# Reading a nanobody interface on a MaoC-like protein

The target is a MaoC-like domain-containing protein from Actinomycetota, and the sequence here may be one domain of it. Its site, built mostly from loops and helices, mixes aromatic rings with histidines and charged side chains.

Target sequence: MTTTSTPLTIGQQAPARTYGPLTRTDFVKYQGASGDFHPLHHDELFARDTGFPTVFSVGMLQAGLLVSFVTDWLGLANLRRFKVRFAEKVWPADTLTCAATVADIYEADDGRRIRIEMTCTRQTGEHALVGDAEFLLD

Starting nanobody: EVQLVESGGGLVQAGGSLRLSCAASGSTFNTLVRGWYRQAPGKQRVVVASIQSDGRIYYSNSVKGRFTISRDNAKNTVYLQMNSLKPEDTAVYYCWLLDFASRDYWGQGTQVTVSS

Every structure and binding effect here, however plausible, is computed rather than measured. Numbering runs sequentially along each chain and follows no antibody scheme. Each candidate mutates the best nanobody so far, the reference, and replaces it only if predicted to bind better.

## Around the target's D49 to F52

Binder Q52, in CDR2, rests against target F52 and hydrogen-bonds to target K89. Is predicted binding worse or better with Q52->R?

Result: Far worse. The candidate has no reliable pose. Arginine is longer and positively charged, so it probably makes a poor partner for the lysine.

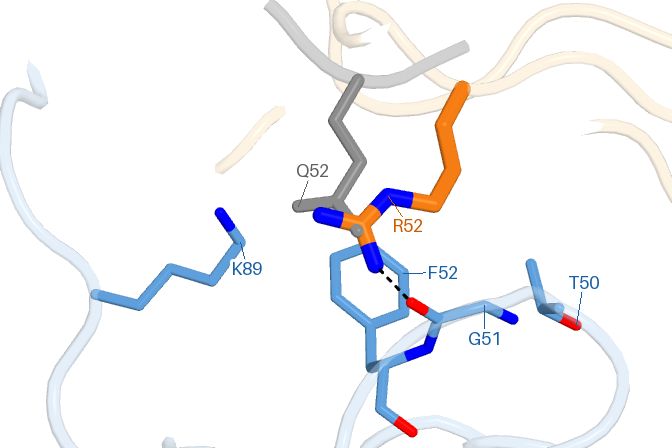
Q52->R, with the old side chain gray, the new one orange, and target T50, G51, F52 and K89 blue. Here and below, any dashes link polar atoms that lie close in one sampled model; the discussion ignores those that don't recur across predictions.

Binder V33, in CDR1, also touches target F52. How would V33->M change the modelled interaction?

Result: It would weaken it. The candidate cannot be placed with confidence, so we can only infer that the longer methionine lacks room.

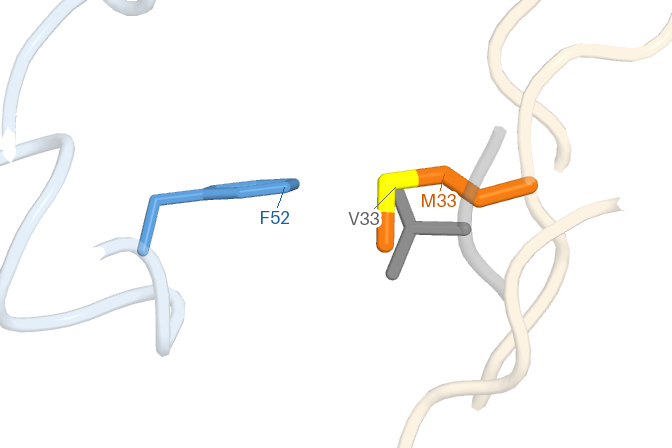
V33->M beside target F52.

Binder Y58 lies along target D49, T50 and G51, hydrogen-bonding to the backbone of D49. For Y58->F, in which direction, if any, does predicted binding move?

Result: Upward, and this candidate becomes the reference. The ring keeps its contact with target T50 and G51 without the hydrogen bond. Perhaps that bond never repaid the cost of taking the hydroxyl out of water.

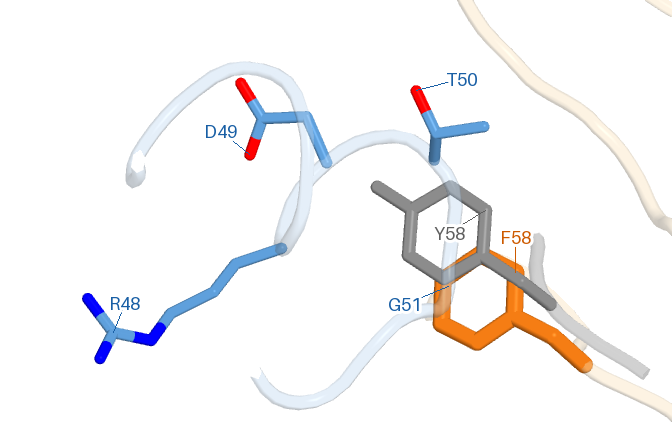
Y58->F beside target R48, D49, T50 and G51.

## The tip of CDR3

Binder S102 hydrogen-bonds to target D36 and H41 and touches H38. Is binding expected to be worse or better with S102->D?

Result: Better, and the mutation is kept. The aspartate contacts all three and still bonds to H41. The gain comes despite the like charge of target D36 nearby, and despite binder N30 leaving target F86 and binder F100 losing its backbone bond to target G59. The histidines may favor a negative neighbor enough to compensate.

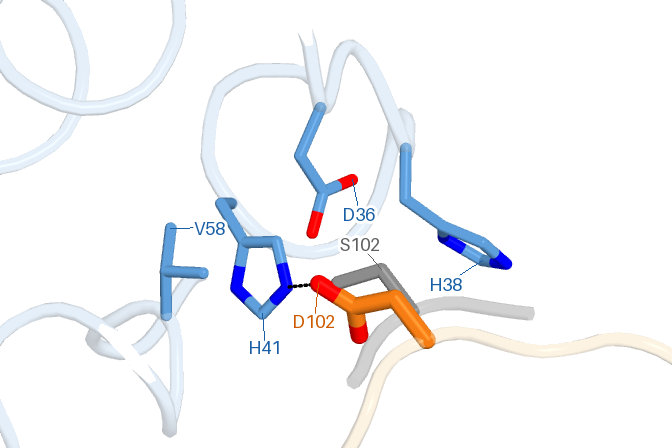
S102->D among target D36, H38, H41 and V58.

Binder A101 only grazes target D36. How would A101->L change the computed interaction?

Result: It would strengthen it, so leucine joins the reference. It reaches target M60 and F86, probably burying nonpolar surface that alanine is too short to cover.

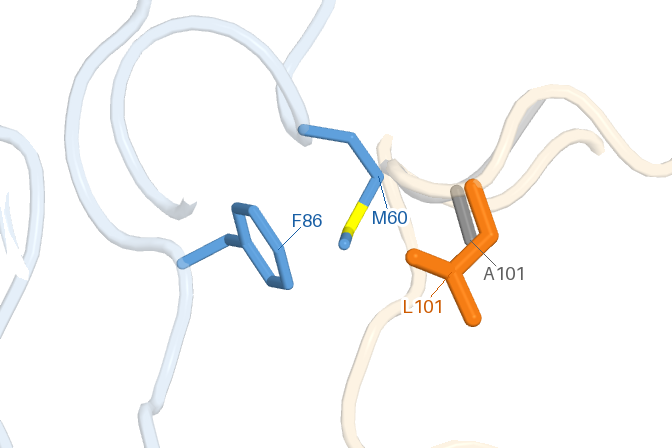
A101->L beside target M60 and F86.

Binder F100 sits against target F86. Which way, if any, does predicted binding shift with F100->Y?

Result: No clear shift, and the reference stands. Tyrosine keeps that contact and adds a hydrogen bond to the backbone of target A87, while binder L32 trades target K89 for target F52. The new bond may simply replace one with water.

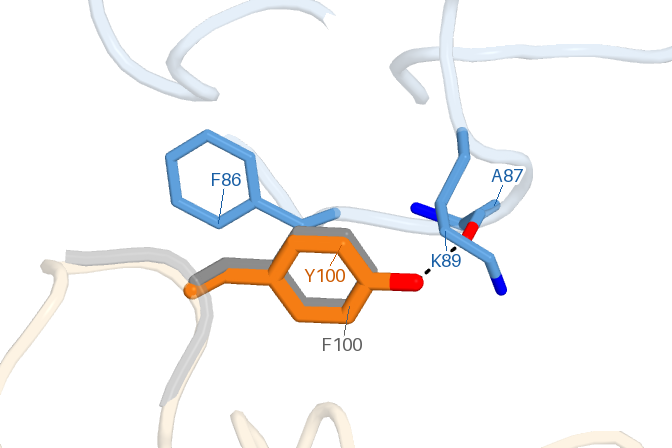
F100->Y beside target F86, A87 and K89.

## Facing the target's F52 and histidines

Binder Q52 still touches target F52 and bonds to target K89. Is modelled binding worse or better with Q52->M?

Result: Far worse. Methionine preserves the packing but loses the hydrogen bond. Since arginine also fares badly, this position seems to need an acceptor for the lysine, which glutamine's amide oxygen provides.

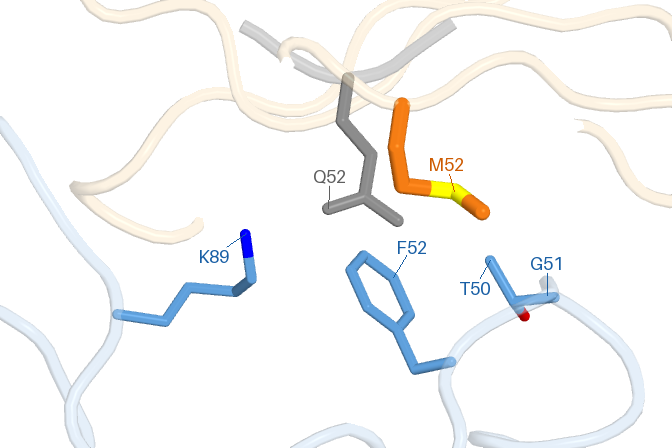
Q52->M with target T50, G51, F52 and K89.

Binder D104 hydrogen-bonds to target H38. What would D104->N do to the predicted interaction?

Result: It would weaken it greatly. Asparagine hardly reaches the histidine. The two side chains are nearly the same size, which suggests that the negative charge secures this contact.

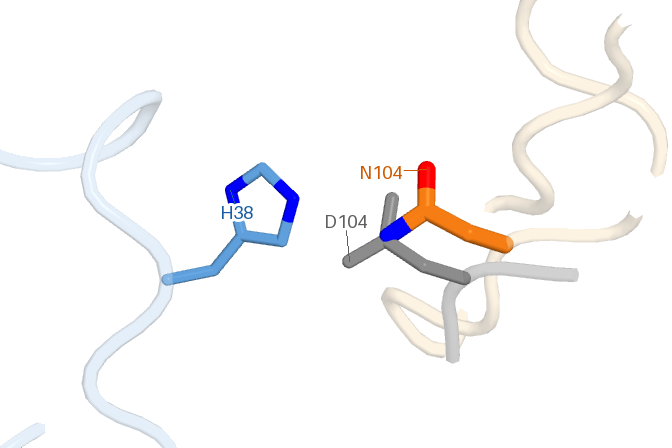
D104->N beside target H38.

Binder V33 leans on target F52. For V33->A, what is the direction of any change in computed binding?

Result: There is no clear change, so valine stays. Alanine only brushes the ring, while binder L32 gains contact with it and may compensate. This position apparently tolerates shrinking better than lengthening.

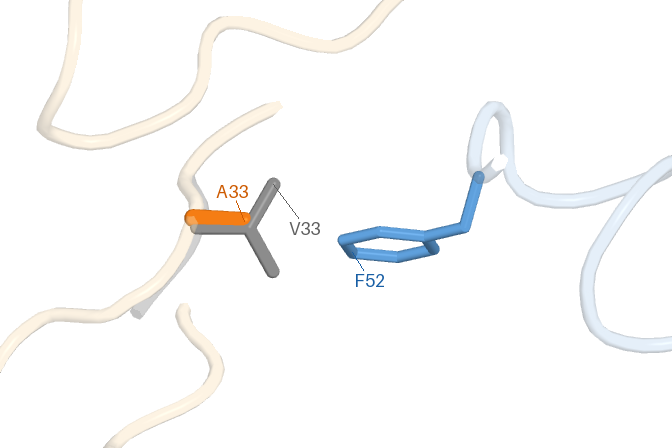
V33->A beside target F52.

Binder D102 contacts target D36, H38 and H41, with a hydrogen bond to H41 and a like charge in D36. Is predicted binding worse or better with D102->N?

Result: Far worse. No dependable pose emerges, even though the apparent repulsion is gone. Aspartate outperforms both serine and asparagine, so its charge is probably an asset beside the histidines.

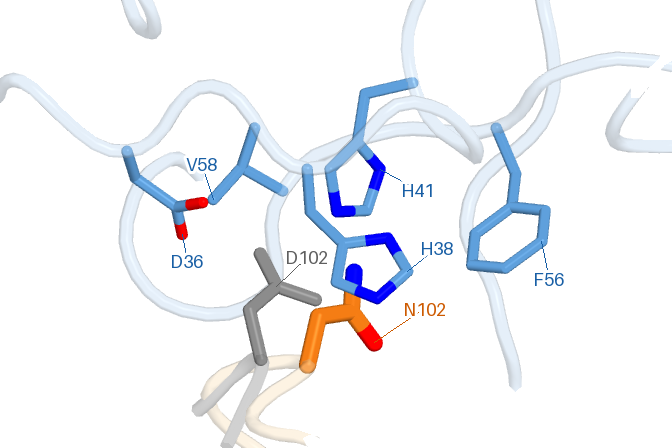
D102->N, laid onto the reference's pose, with target D36, H38, H41, F56 and V58.

## The edges of the interface

Binder F29 makes only glancing contact with target V84 and R85. How would F29->M alter the modelled interaction?

Result: It likely wouldn't, and phenylalanine remains. Methionine finds no lasting contact with the target, suggesting that the ring contributes little here.

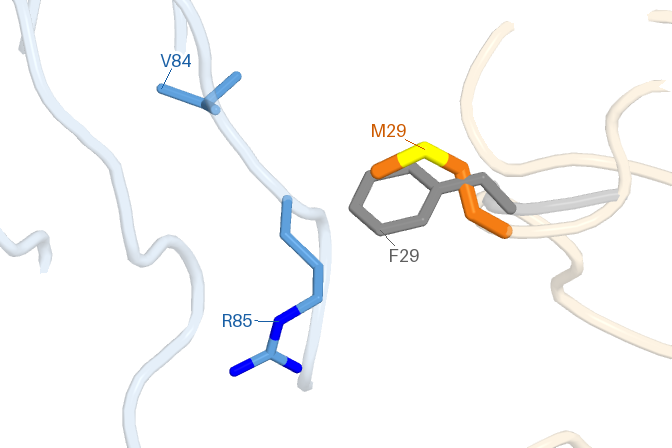
F29->M near target V84 and R85.

Binder S50 lightly touches target T50. Which way, if any, does S50->T move predicted binding?

Result: Neither way, so serine stays. The new threonine hydrogen-bonds to the backbone of target T50, and binder D54 no longer sits close to the like charge of target E88. Both changes look helpful, so the contacts don't explain the tie.

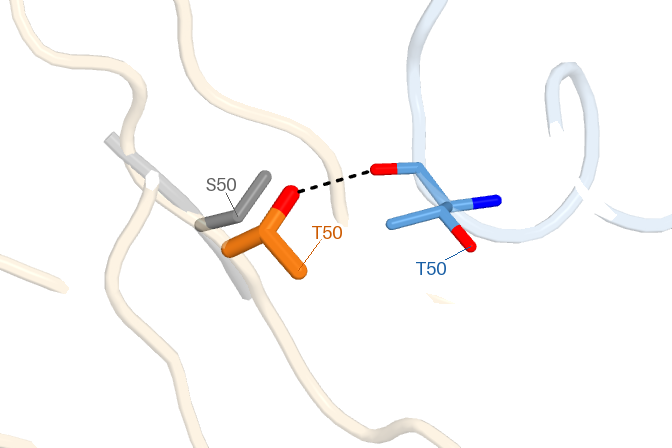
Binder S50->T beside target T50.

Binder R56 has no stable contact with the target, and binder F100 rests on target F86. Is binding expected to be worse or better with R56->I and F100->Y together?

Result: Better, and both are carried forward. Tyrosine touches target F86 and K89 and bonds to the backbone of A87, while binder L32 again swaps target K89 for target F52. Isoleucine makes no lasting contact. Because F100->Y alone is neutral, R56->I seems to matter, either by itself or through the pairing, but the contacts don't show how.

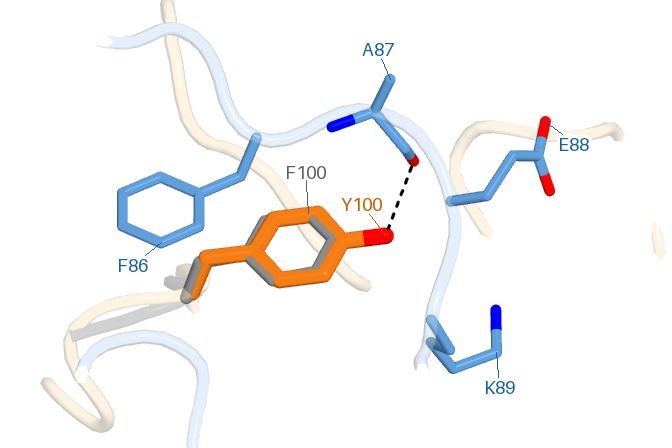
F100->Y with target F86, A87, E88 and K89.

## Around the target's F56, F86 and K89

Binder L32 nestles against target F52 and F56. How would L32->W change the computed interaction?

Result: It would weaken it sharply. Tryptophan touches target F56 and K89, but the salt bridge from binder D54 to K89 disappears. Binder Y100 also loses its bond to target A87, and binder F29 its contact with target R85. The large ring probably pushes its neighbors out of place.

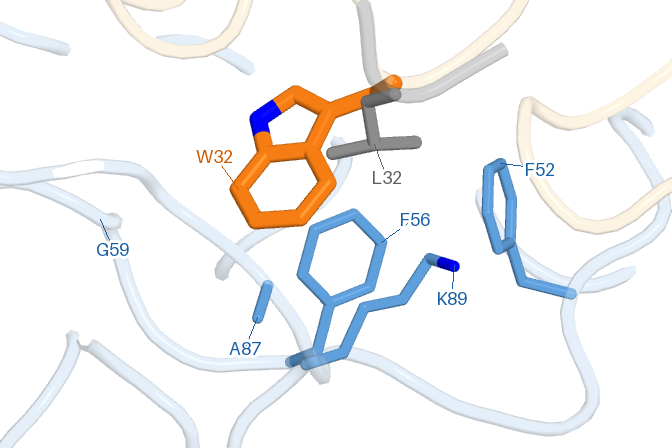
L32->W among target F52, F56, G59, A87 and K89.

Binder Y100 contacts target F86 and K89 and bonds to the backbone of A87. For Y100->W, in which direction, if any, does predicted binding go?

Result: Upward, giving a new reference. Tryptophan keeps both packing partners without the hydrogen bond. Elsewhere, binder S50 bonds to the backbone of target T50, and binder L32 leaves target F52. A broad ring seems to count for more here than a hydroxyl.

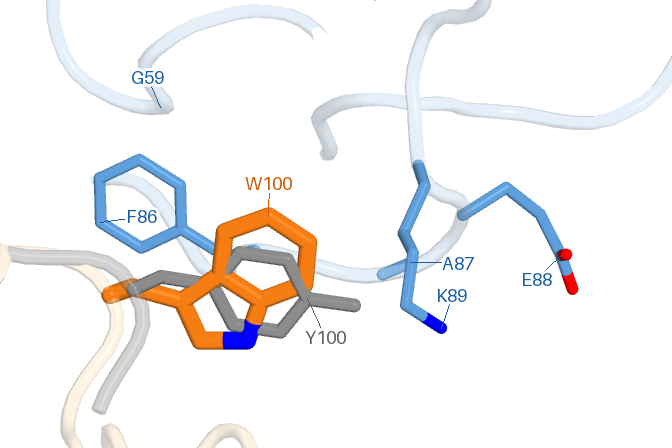
Y100->W with target G59, F86, A87, E88 and K89.

In this reference, binder L32 rests only on target F56. Is modelled binding worse or better with L32->W now?

Result: Far worse again. The new ring touches target F56, F86 and K89, and binder W100 gains target M60. However, target K89 loses both its salt bridge with binder D54 and its contact with W100, and binder L101 comes off target F86. The added contacts appear to displace more valuable ones.

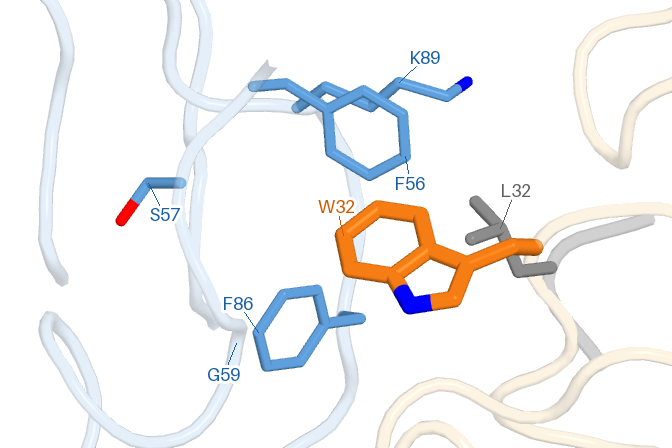
L32->W among target F56, S57, G59, F86 and K89.

## Along CDR3

Binder W100 lies against target F86 and K89. What would W100->N do to the predicted interaction?

Result: It would weaken it. Asparagine still touches F86 but loses K89. A small polar group probably covers this surface less well than a wide aromatic one.

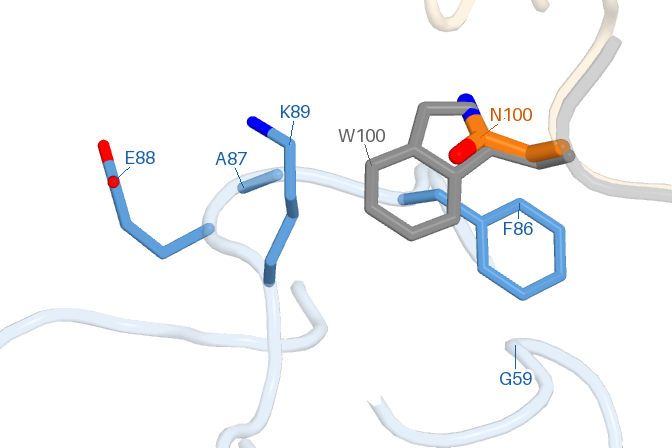
W100->N with target G59, F86, A87, E88 and K89.

Binder L98 presses on target H38. For L98->N, what is the direction of any change in computed binding?

Result: Steeply downward. The candidate has no trustworthy pose from which to read contacts. The two side chains are similar in shape, so the likely loss is leucine's nonpolar cover over the histidine ring.

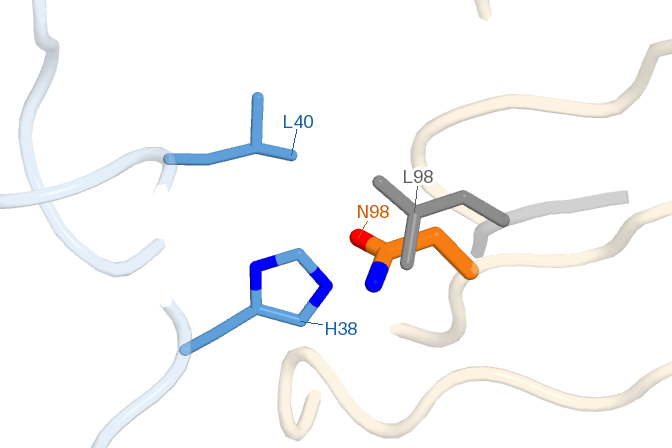
L98->N beside target H38 and L40.

## The whole interface

The best design carries R56->I, Y58->F, F100->W, A101->L and S102->D. It is predicted to bind far better than the starting nanobody, and its interface is modelled with confidence.

Final sequence: EVQLVESGGGLVQAGGSLRLSCAASGSTFNTLVRGWYRQAPGKQRVVVASIQSDGIIFYSNSVKGRFTISRDNAKNTVYLQMNSLKPEDTAVYYCWLLDWLDRDYWGQGTQVTVSS

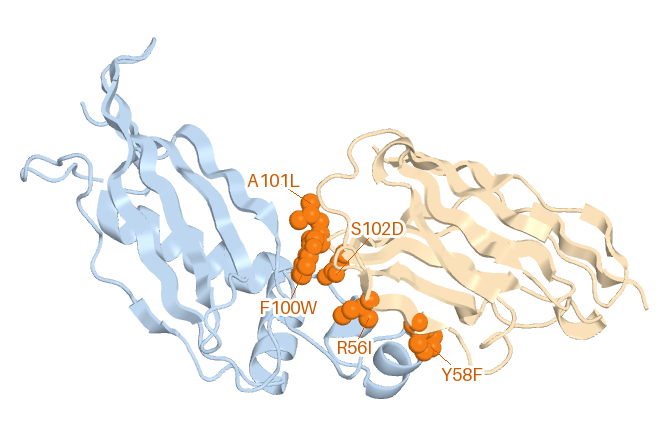
The final complex, with the target pale blue, the binder pale orange and the side chains that differ from the start as orange spheres.

What does this target want from a binder? In CDR3, the predictions favor acidic and nonpolar side chains side by side. Binder D102 and D104 hydrogen-bond to target H41 and H38 respectively, while binder L98 covers H38. Binder L101 supplies a nonpolar contact with target M60 and F86, and a broad aromatic ring at binder position 100 spans target F86 and K89.

In CDR2, they favor glutamine at position 52 to bond with target K89, an undisturbed salt bridge from binder D54 to that lysine, and phenylalanine at position 58 along target D49 to G51. Isoleucine at binder position 56 belongs to a favorable pair of mutations, though its own role is unresolved. In CDR1, modest nonpolar side chains at positions 32 and 33 suit target F56 and F52.

The predictions argue against extra bulk at binder positions 32 and 33, arginine or methionine at 52, neutral amides in place of the acids at 102 and 104, and a small polar residue such as asparagine at 98 or 100. They also caution against judging a mutation by its hydrogen bonds alone, since an added bond can bring nothing and a lost one can accompany a gain.